Side-chain replacements in a nanobody designed against a Leifsonia YdhG-like protein

The target was a YdhG-like domain-containing protein from Leifsonia: MARGVEADTVEEYLDRIGEPFSAALRTVRDRIVELLPEAEQVISYRVPVFRYHGRGLIGLSATAKECSLLLMSPPAAAALDGTLSEGSFSGATLHFPPDAPLGVDTLRTIIAYRVAEAAR

The starting binder was a nanobody: QWQLVESGGGLVQAGGSLRLSCTASGFTLSSAIMGWYRQTAGNEREWVAFIIPSGSTTYADSVKGRFTISRDNAKNTVYLQMNSLKPEDTAVYYCAAFDISKGGLFSYWGQGTPVTVSS

Residues are numbered sequentially along each chain, not by an antibody scheme. The site centered on the target helix spanning Arg108 to Glu117 and the following Ala119 and Arg120, flanked by target patches around Leu35 and Ala79. The nanobody met it with all three binding loops (CDRs) and part of its framework. All structures and binding outcomes here were predicted by a model, not measured.

Trial 1 changed serine 56 to arginine in CDR2, where the serine had grazed target Thr83. The modelled interface improved, and the replacement was kept. Arginine rested against Thr83 and hydrogen-bonded to the target backbone at Ala79 and Asp81, probably reaching groups too distant for serine.

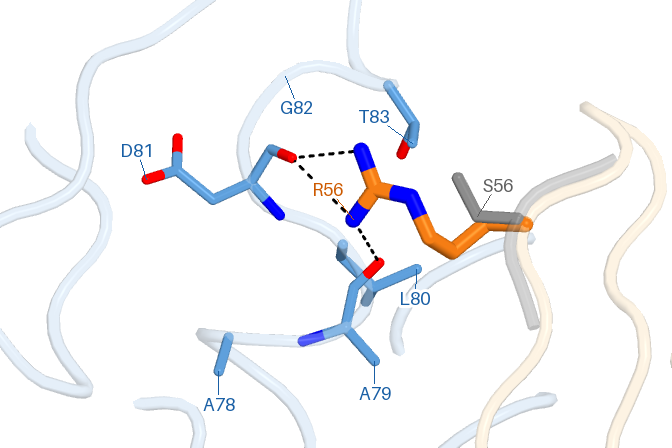
Serine 56 (gray, old) to arginine (orange, new), with target Ala79, Asp81 and Thr83 (blue). Only one of the repeated predictions is pictured each time, with dashes for its possible hydrogen bonds; the description keeps to bonds found in a majority of the models.

Trial 2 combined arginine 56 to glycine with phenylalanine 98 to isoleucine. The arginine held those backbone bonds, while the CDR3 phenylalanine covered target Ala116 and Ala119. Computed binding went down sharply. Glycine lost the bonds, isoleucine reached only Ala116, and binder Tyr37 lost its hydrogen bond to that alanine, so either replacement could have contributed.

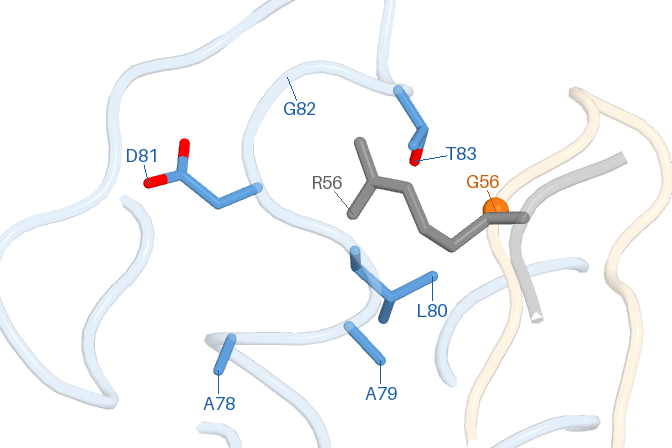
Arginine 56 to glycine, beside target Ala79, Asp81 and Thr83.

Trial 3 changed leucine 105 to valine, at a CDR3 position touching target Tyr52 and Val115. It scored level with the best design so far, and leucine stayed. Valine kept both contacts, suggesting that a smaller hydrophobic group sufficed.

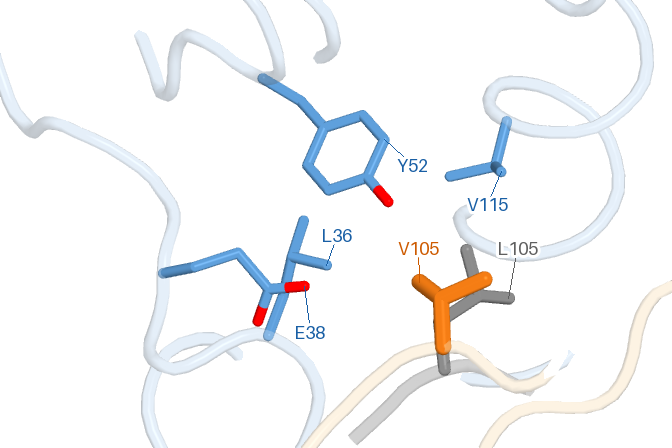
Leucine 105 to valine, with target Tyr52 and Val115.

Trial 4 changed isoleucine 33 to phenylalanine, isoleucines 52 and 100 to valine, and glycine 104 to asparagine. In CDR1, Ile33 had touched target Ala112 and Tyr113; in CDR2, Ile52 met target Thr83 and Tyr113. In CDR3, Ile100 lay against target Leu35, Ile111 and Ala112, and Gly104 skimmed the target near Pro37. The variant scored far below the best design so far and could not be placed reliably. Crowding by the ring or lost packing from the valines may explain this, but neither was isolated.

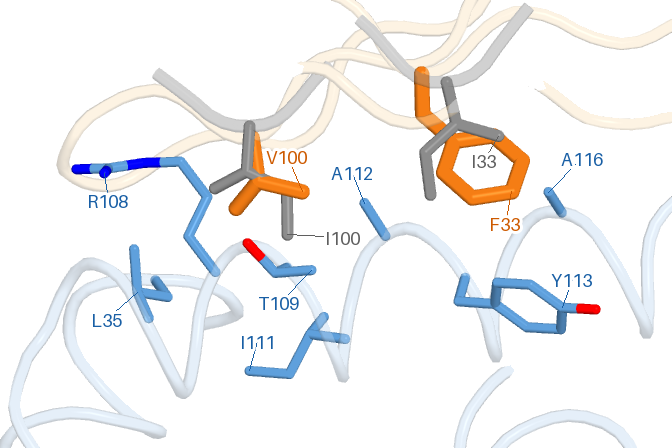
Isoleucine 100 to valine and isoleucine 33 to phenylalanine, with target Leu35, Ile111, Ala112 and Tyr113.

Trial 5 changed phenylalanine 50 to histidine in CDR2, where the ring had lain across target Tyr113, Ala116 and Glu117. This was predicted to diminish binding greatly, and no dependable arrangement emerged. A smaller, more polar ring probably suited the nonpolar helix face poorly.

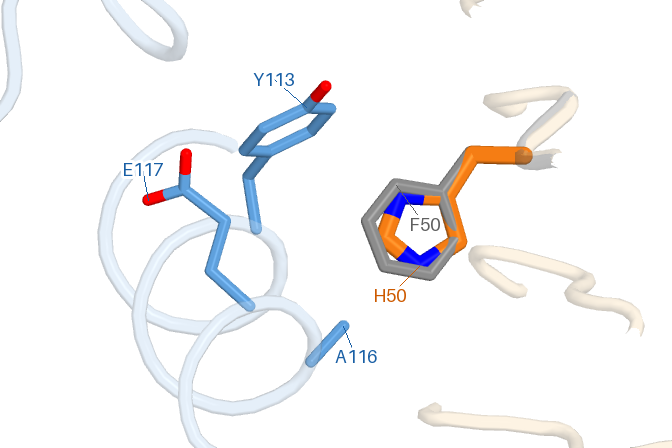
Phenylalanine 50 to histidine, overlaid on the earlier pose, with target Tyr113, Ala116 and Glu117.

Trial 6 changed isoleucine 33 to glutamate, threonine 58 to serine, phenylalanine 98 to leucine and glycine 104 to isoleucine. Binder Ile33 and Phe98 had covered the central helix, Thr58 had met target Ala79 and Tyr113, and Gly104 sat near target Pro37. The combination underperformed badly in silico, leaving its contacts uncertain. Burying a charge at position 33 was one plausible cause among several.

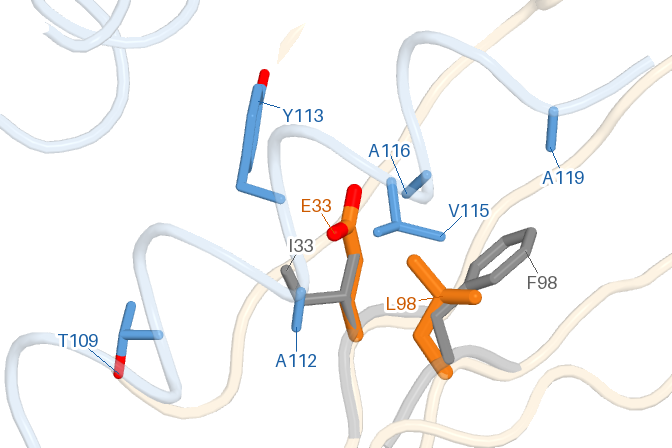
Isoleucine 33 to glutamate and phenylalanine 98 to leucine, overlaid on the earlier pose, with target Ala112, Tyr113, Ala116 and Ala119.

Trial 7 paired phenylalanine 50 to isoleucine with arginine 56 to tyrosine, altering the ring against target Tyr113 and the donor to the target backbone. The modelled interface deteriorated. Isoleucine retained target Ala116 and Glu117 but lost Tyr113, while the new tyrosine touched target Ala79 without either hydrogen bond. Both losses may have mattered.

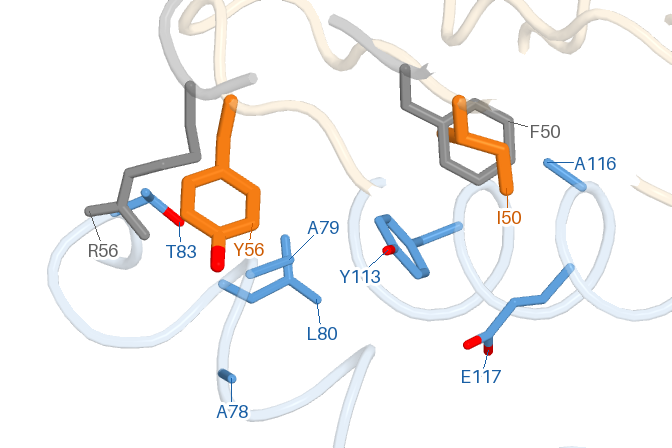
Arginine 56 to tyrosine and phenylalanine 50 to isoleucine, with target Ala79, Tyr113, Ala116 and Glu117.

Trial 8 changed arginine 56 to phenylalanine and isoleucine 100 to tyrosine. The former had bonded to target Ala79 and Asp81, and the latter had nestled among target Leu35, Ile111 and Ala112. Computed binding fell steeply. Although tyrosine hydrogen-bonded to the Leu35 backbone, the arginine's bonds vanished and binder positions 52, 58 and 105 lost contacts, which apparently outweighed the gain.

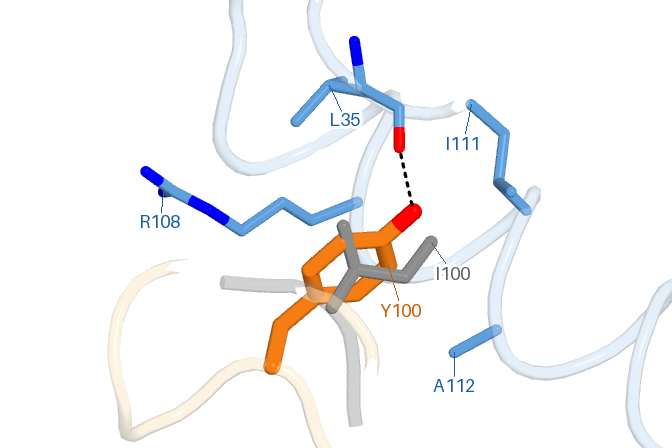
Isoleucine 100 to tyrosine, among target Leu35, Arg108, Ile111 and Ala112.

Trial 9 changed threonine 58 to valine in CDR2. Threonine had touched target Ala79 and hydrogen-bonded to target Tyr113. The variant outperformed the best design so far in silico and succeeded it. Valine kept the Ala79 contact without the bond, so the hydroxyl may not have repaid the cost of shedding water.

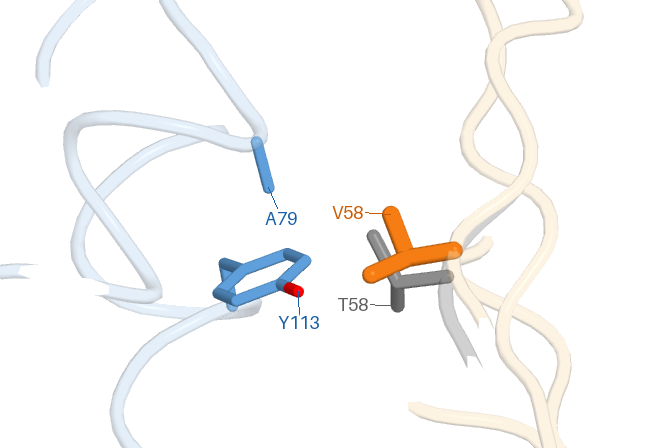
Threonine 58 to valine, with target Ala79 and Tyr113.

Trial 10 changed valine 58 to glutamine, beside target Ala79, and aspartate 99 to glutamate, where CDR3 had brushed target Arg108. The modelled interface deteriorated markedly. Glutamine still touched Ala79, and glutamate found no lasting partner. Position 58 may prefer a compact side chain, but these small contact changes did not explain so large a drop.

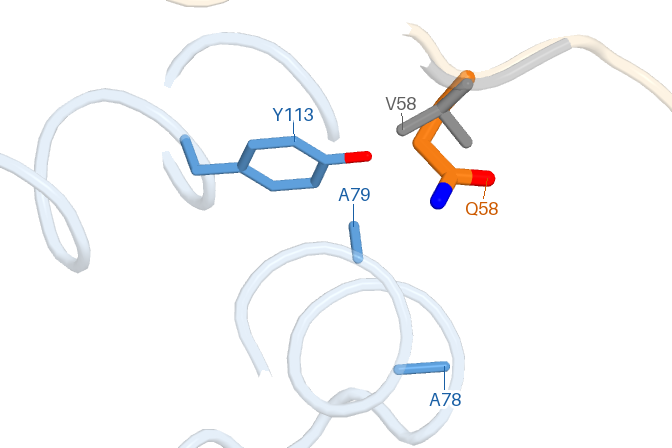
Valine 58 to glutamine, near target Ala78, Ala79 and Tyr113.

Trial 11 changed only phenylalanine 98 to serine, at the position covering target Ala116 and Ala119. The result scored far below the best design so far, with no trustworthy placement. Small alanines probably leave a shallow surface that needs a large hydrophobic partner.

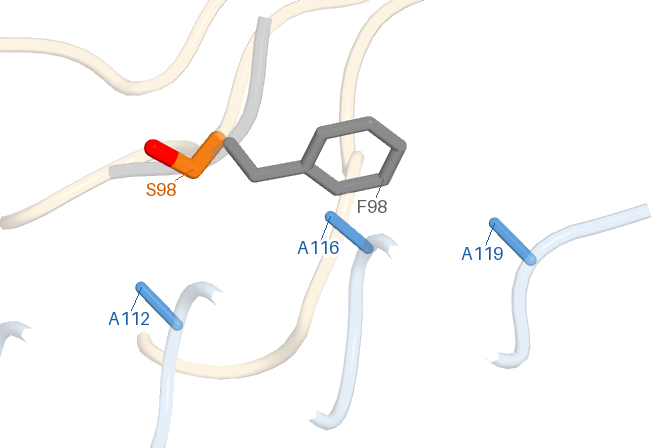
Phenylalanine 98 to serine, overlaid on the earlier pose, with target Ala112, Ala116 and Ala119.

Trial 12 changed serine 31 to alanine, serine 54 to asparagine, phenylalanine 98 to alanine and leucine 105 to tryptophan. Binder Ser31 had lacked a regular partner, Ser54 grazed target Thr83, Phe98 covered the two alanines, and Leu105 met target Val115. Computed binding again went down sharply, and the complex was ill defined. Given trial 11, losing the ring at 98 may have been enough.

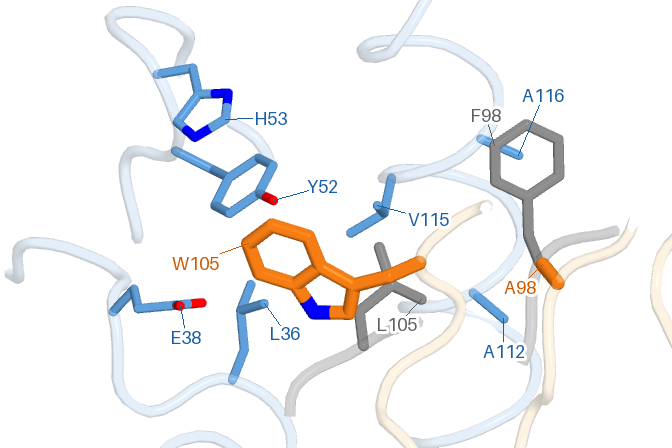
Leucine 105 to tryptophan and phenylalanine 98 to alanine, with target Tyr52, Val115 and Ala116.

Trial 13 changed isoleucine 33 to tyrosine, opposite target Ala112 and Tyr113. It underperformed severely in silico, and its contacts could not be assigned. Together with trial 4, this suggested a space too tight for an aromatic ring.

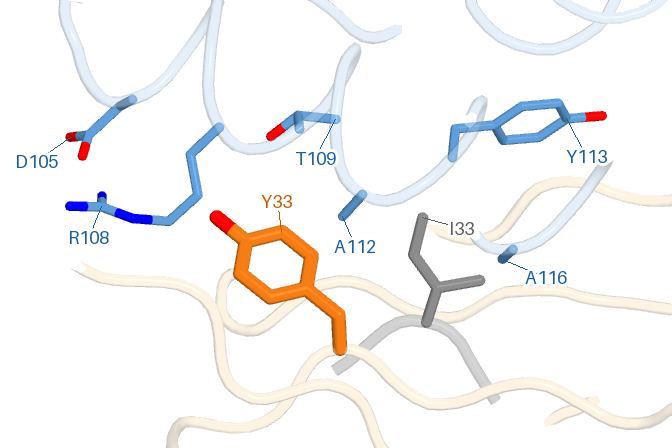
Isoleucine 33 to tyrosine, near target Thr109, Ala112 and Tyr113.

Trial 14 changed isoleucine 33 to leucine at that same spot, and glycine 104 to arginine where glycine had skimmed target Leu35 and Pro37. The pair was predicted to boost binding and was carried forward. Leucine added a contact with target Ala116. Arginine leaned on Leu35 and Pro37 and formed a salt bridge with target Glu38, while binder Leu105 gained a backbone hydrogen bond to target Leu35. Closer fit, charge pairing or both could have helped.

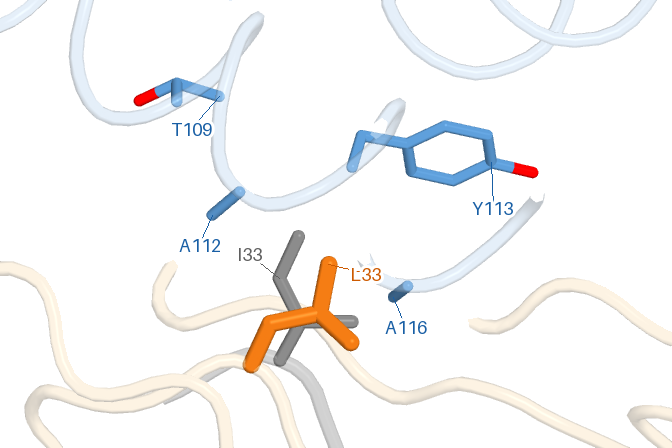
Isoleucine 33 to leucine, with target Ala112, Tyr113 and Ala116.

Trial 15 returned arginine 104 to glycine, removing the partner of target Glu38. Computed binding was essentially unchanged, and arginine stayed. The salt bridge and neighboring backbone bond disappeared, but binder Ile100 regained target Leu35 and Ile111, and binder Leu105 regained target Tyr52, perhaps compensating. This pointed to Leu33 as the main source of the preceding gain.

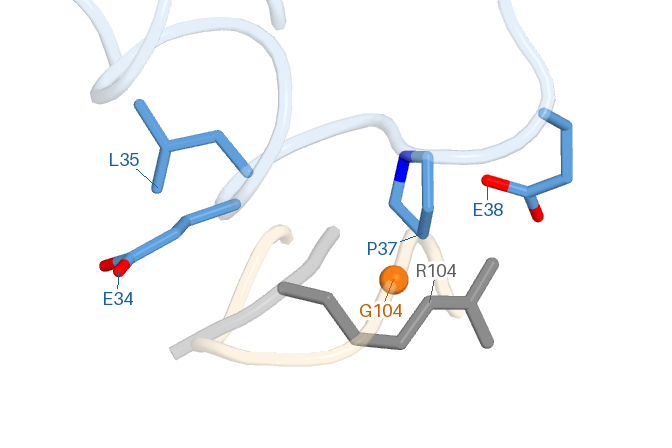
Arginine 104 to glycine, beside target Leu35, Pro37 and Glu38.

Trial 16 changed leucine 29 to valine, serine 31 to aspartate, isoleucine 52 to leucine and serine 107 to glutamate. Only the isoleucine had touched the target consistently, and lightly, at Leu80, Thr83 and Tyr113. The modelled interface improved, and all four were kept. Binder Leu52 settled against target Tyr113, and Glu107 in CDR3 hydrogen-bonded to target Tyr52 and touched target Val115. These two seemed likelier contributors than the CDR1 pair, which stayed clear of the target, though none was tested alone.

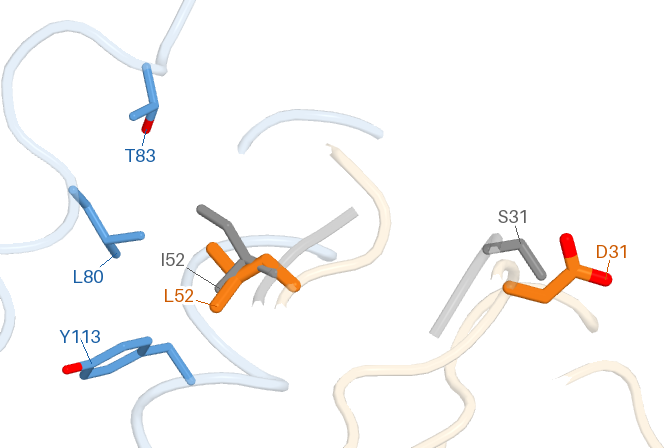
Isoleucine 52 to leucine and serine 31 to aspartate, with target Leu80, Thr83 and Tyr113.

Trial 17 changed serine 101 to lysine in CDR3, where serine had lightly touched target Arg108. It scored below the best design so far and was dropped. Lysine made no persistent contact, and binder Glu107 lost target Tyr52 and Val115. Repulsion from Arg108 may have shifted the loop.

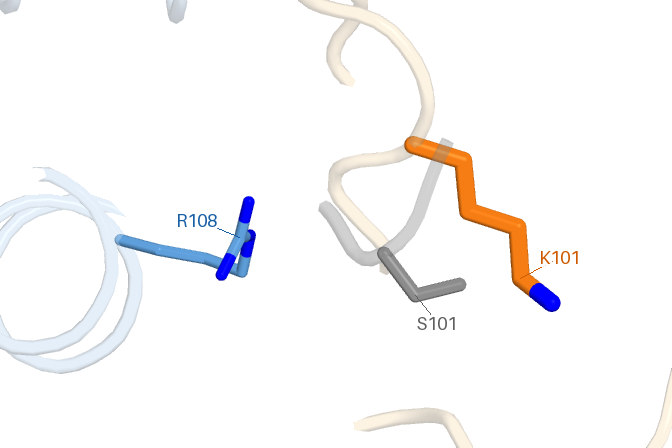
Serine 101 to lysine, near target Arg108.

The best design overall came from trial 16 and scored far above the start, with a confidently predicted interface. It carried Val29, Asp31, Leu33, Leu52, Arg56, Val58, Arg104 and Glu107: QWQLVESGGGLVQAGGSLRLSCTASGFTVSDALMGWYRQTAGNEREWVAFILPSGRTVYADSVKGRFTISRDNAKNTVYLQMNSLKPEDTAVYYCAAFDISKGRLFEYWGQGTPVTVSS

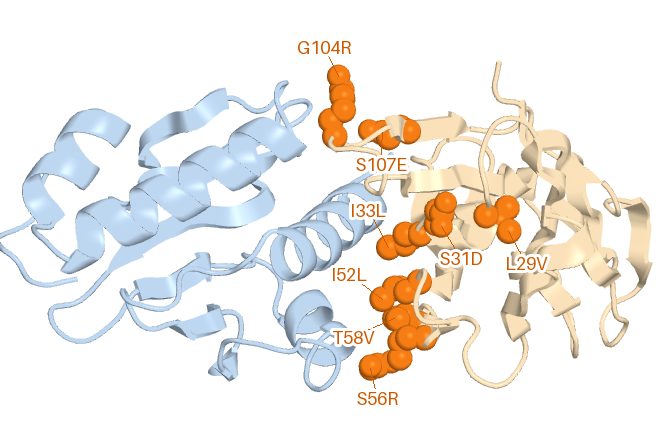
The final complex, with the target pale blue, the binder pale orange and side chains differing from the start as orange spheres.

The predictions favor a hydrophobic cover over the target's central helix, with phenylalanines at binder positions 50 and 98 and leucine at 33. Around these they favor valine at 58 and arginine at 56 to reach the target backbone near Ala79. Binder Leu52, Ile100 and Glu107 have support only from combined replacements. Position 105 accepts leucine or valine, and the salt bridge from 104 appears optional. The predictions argue against aromatic rings at 33, smaller polar residues at 50 or 98, and lysine at 101 beside target Arg108.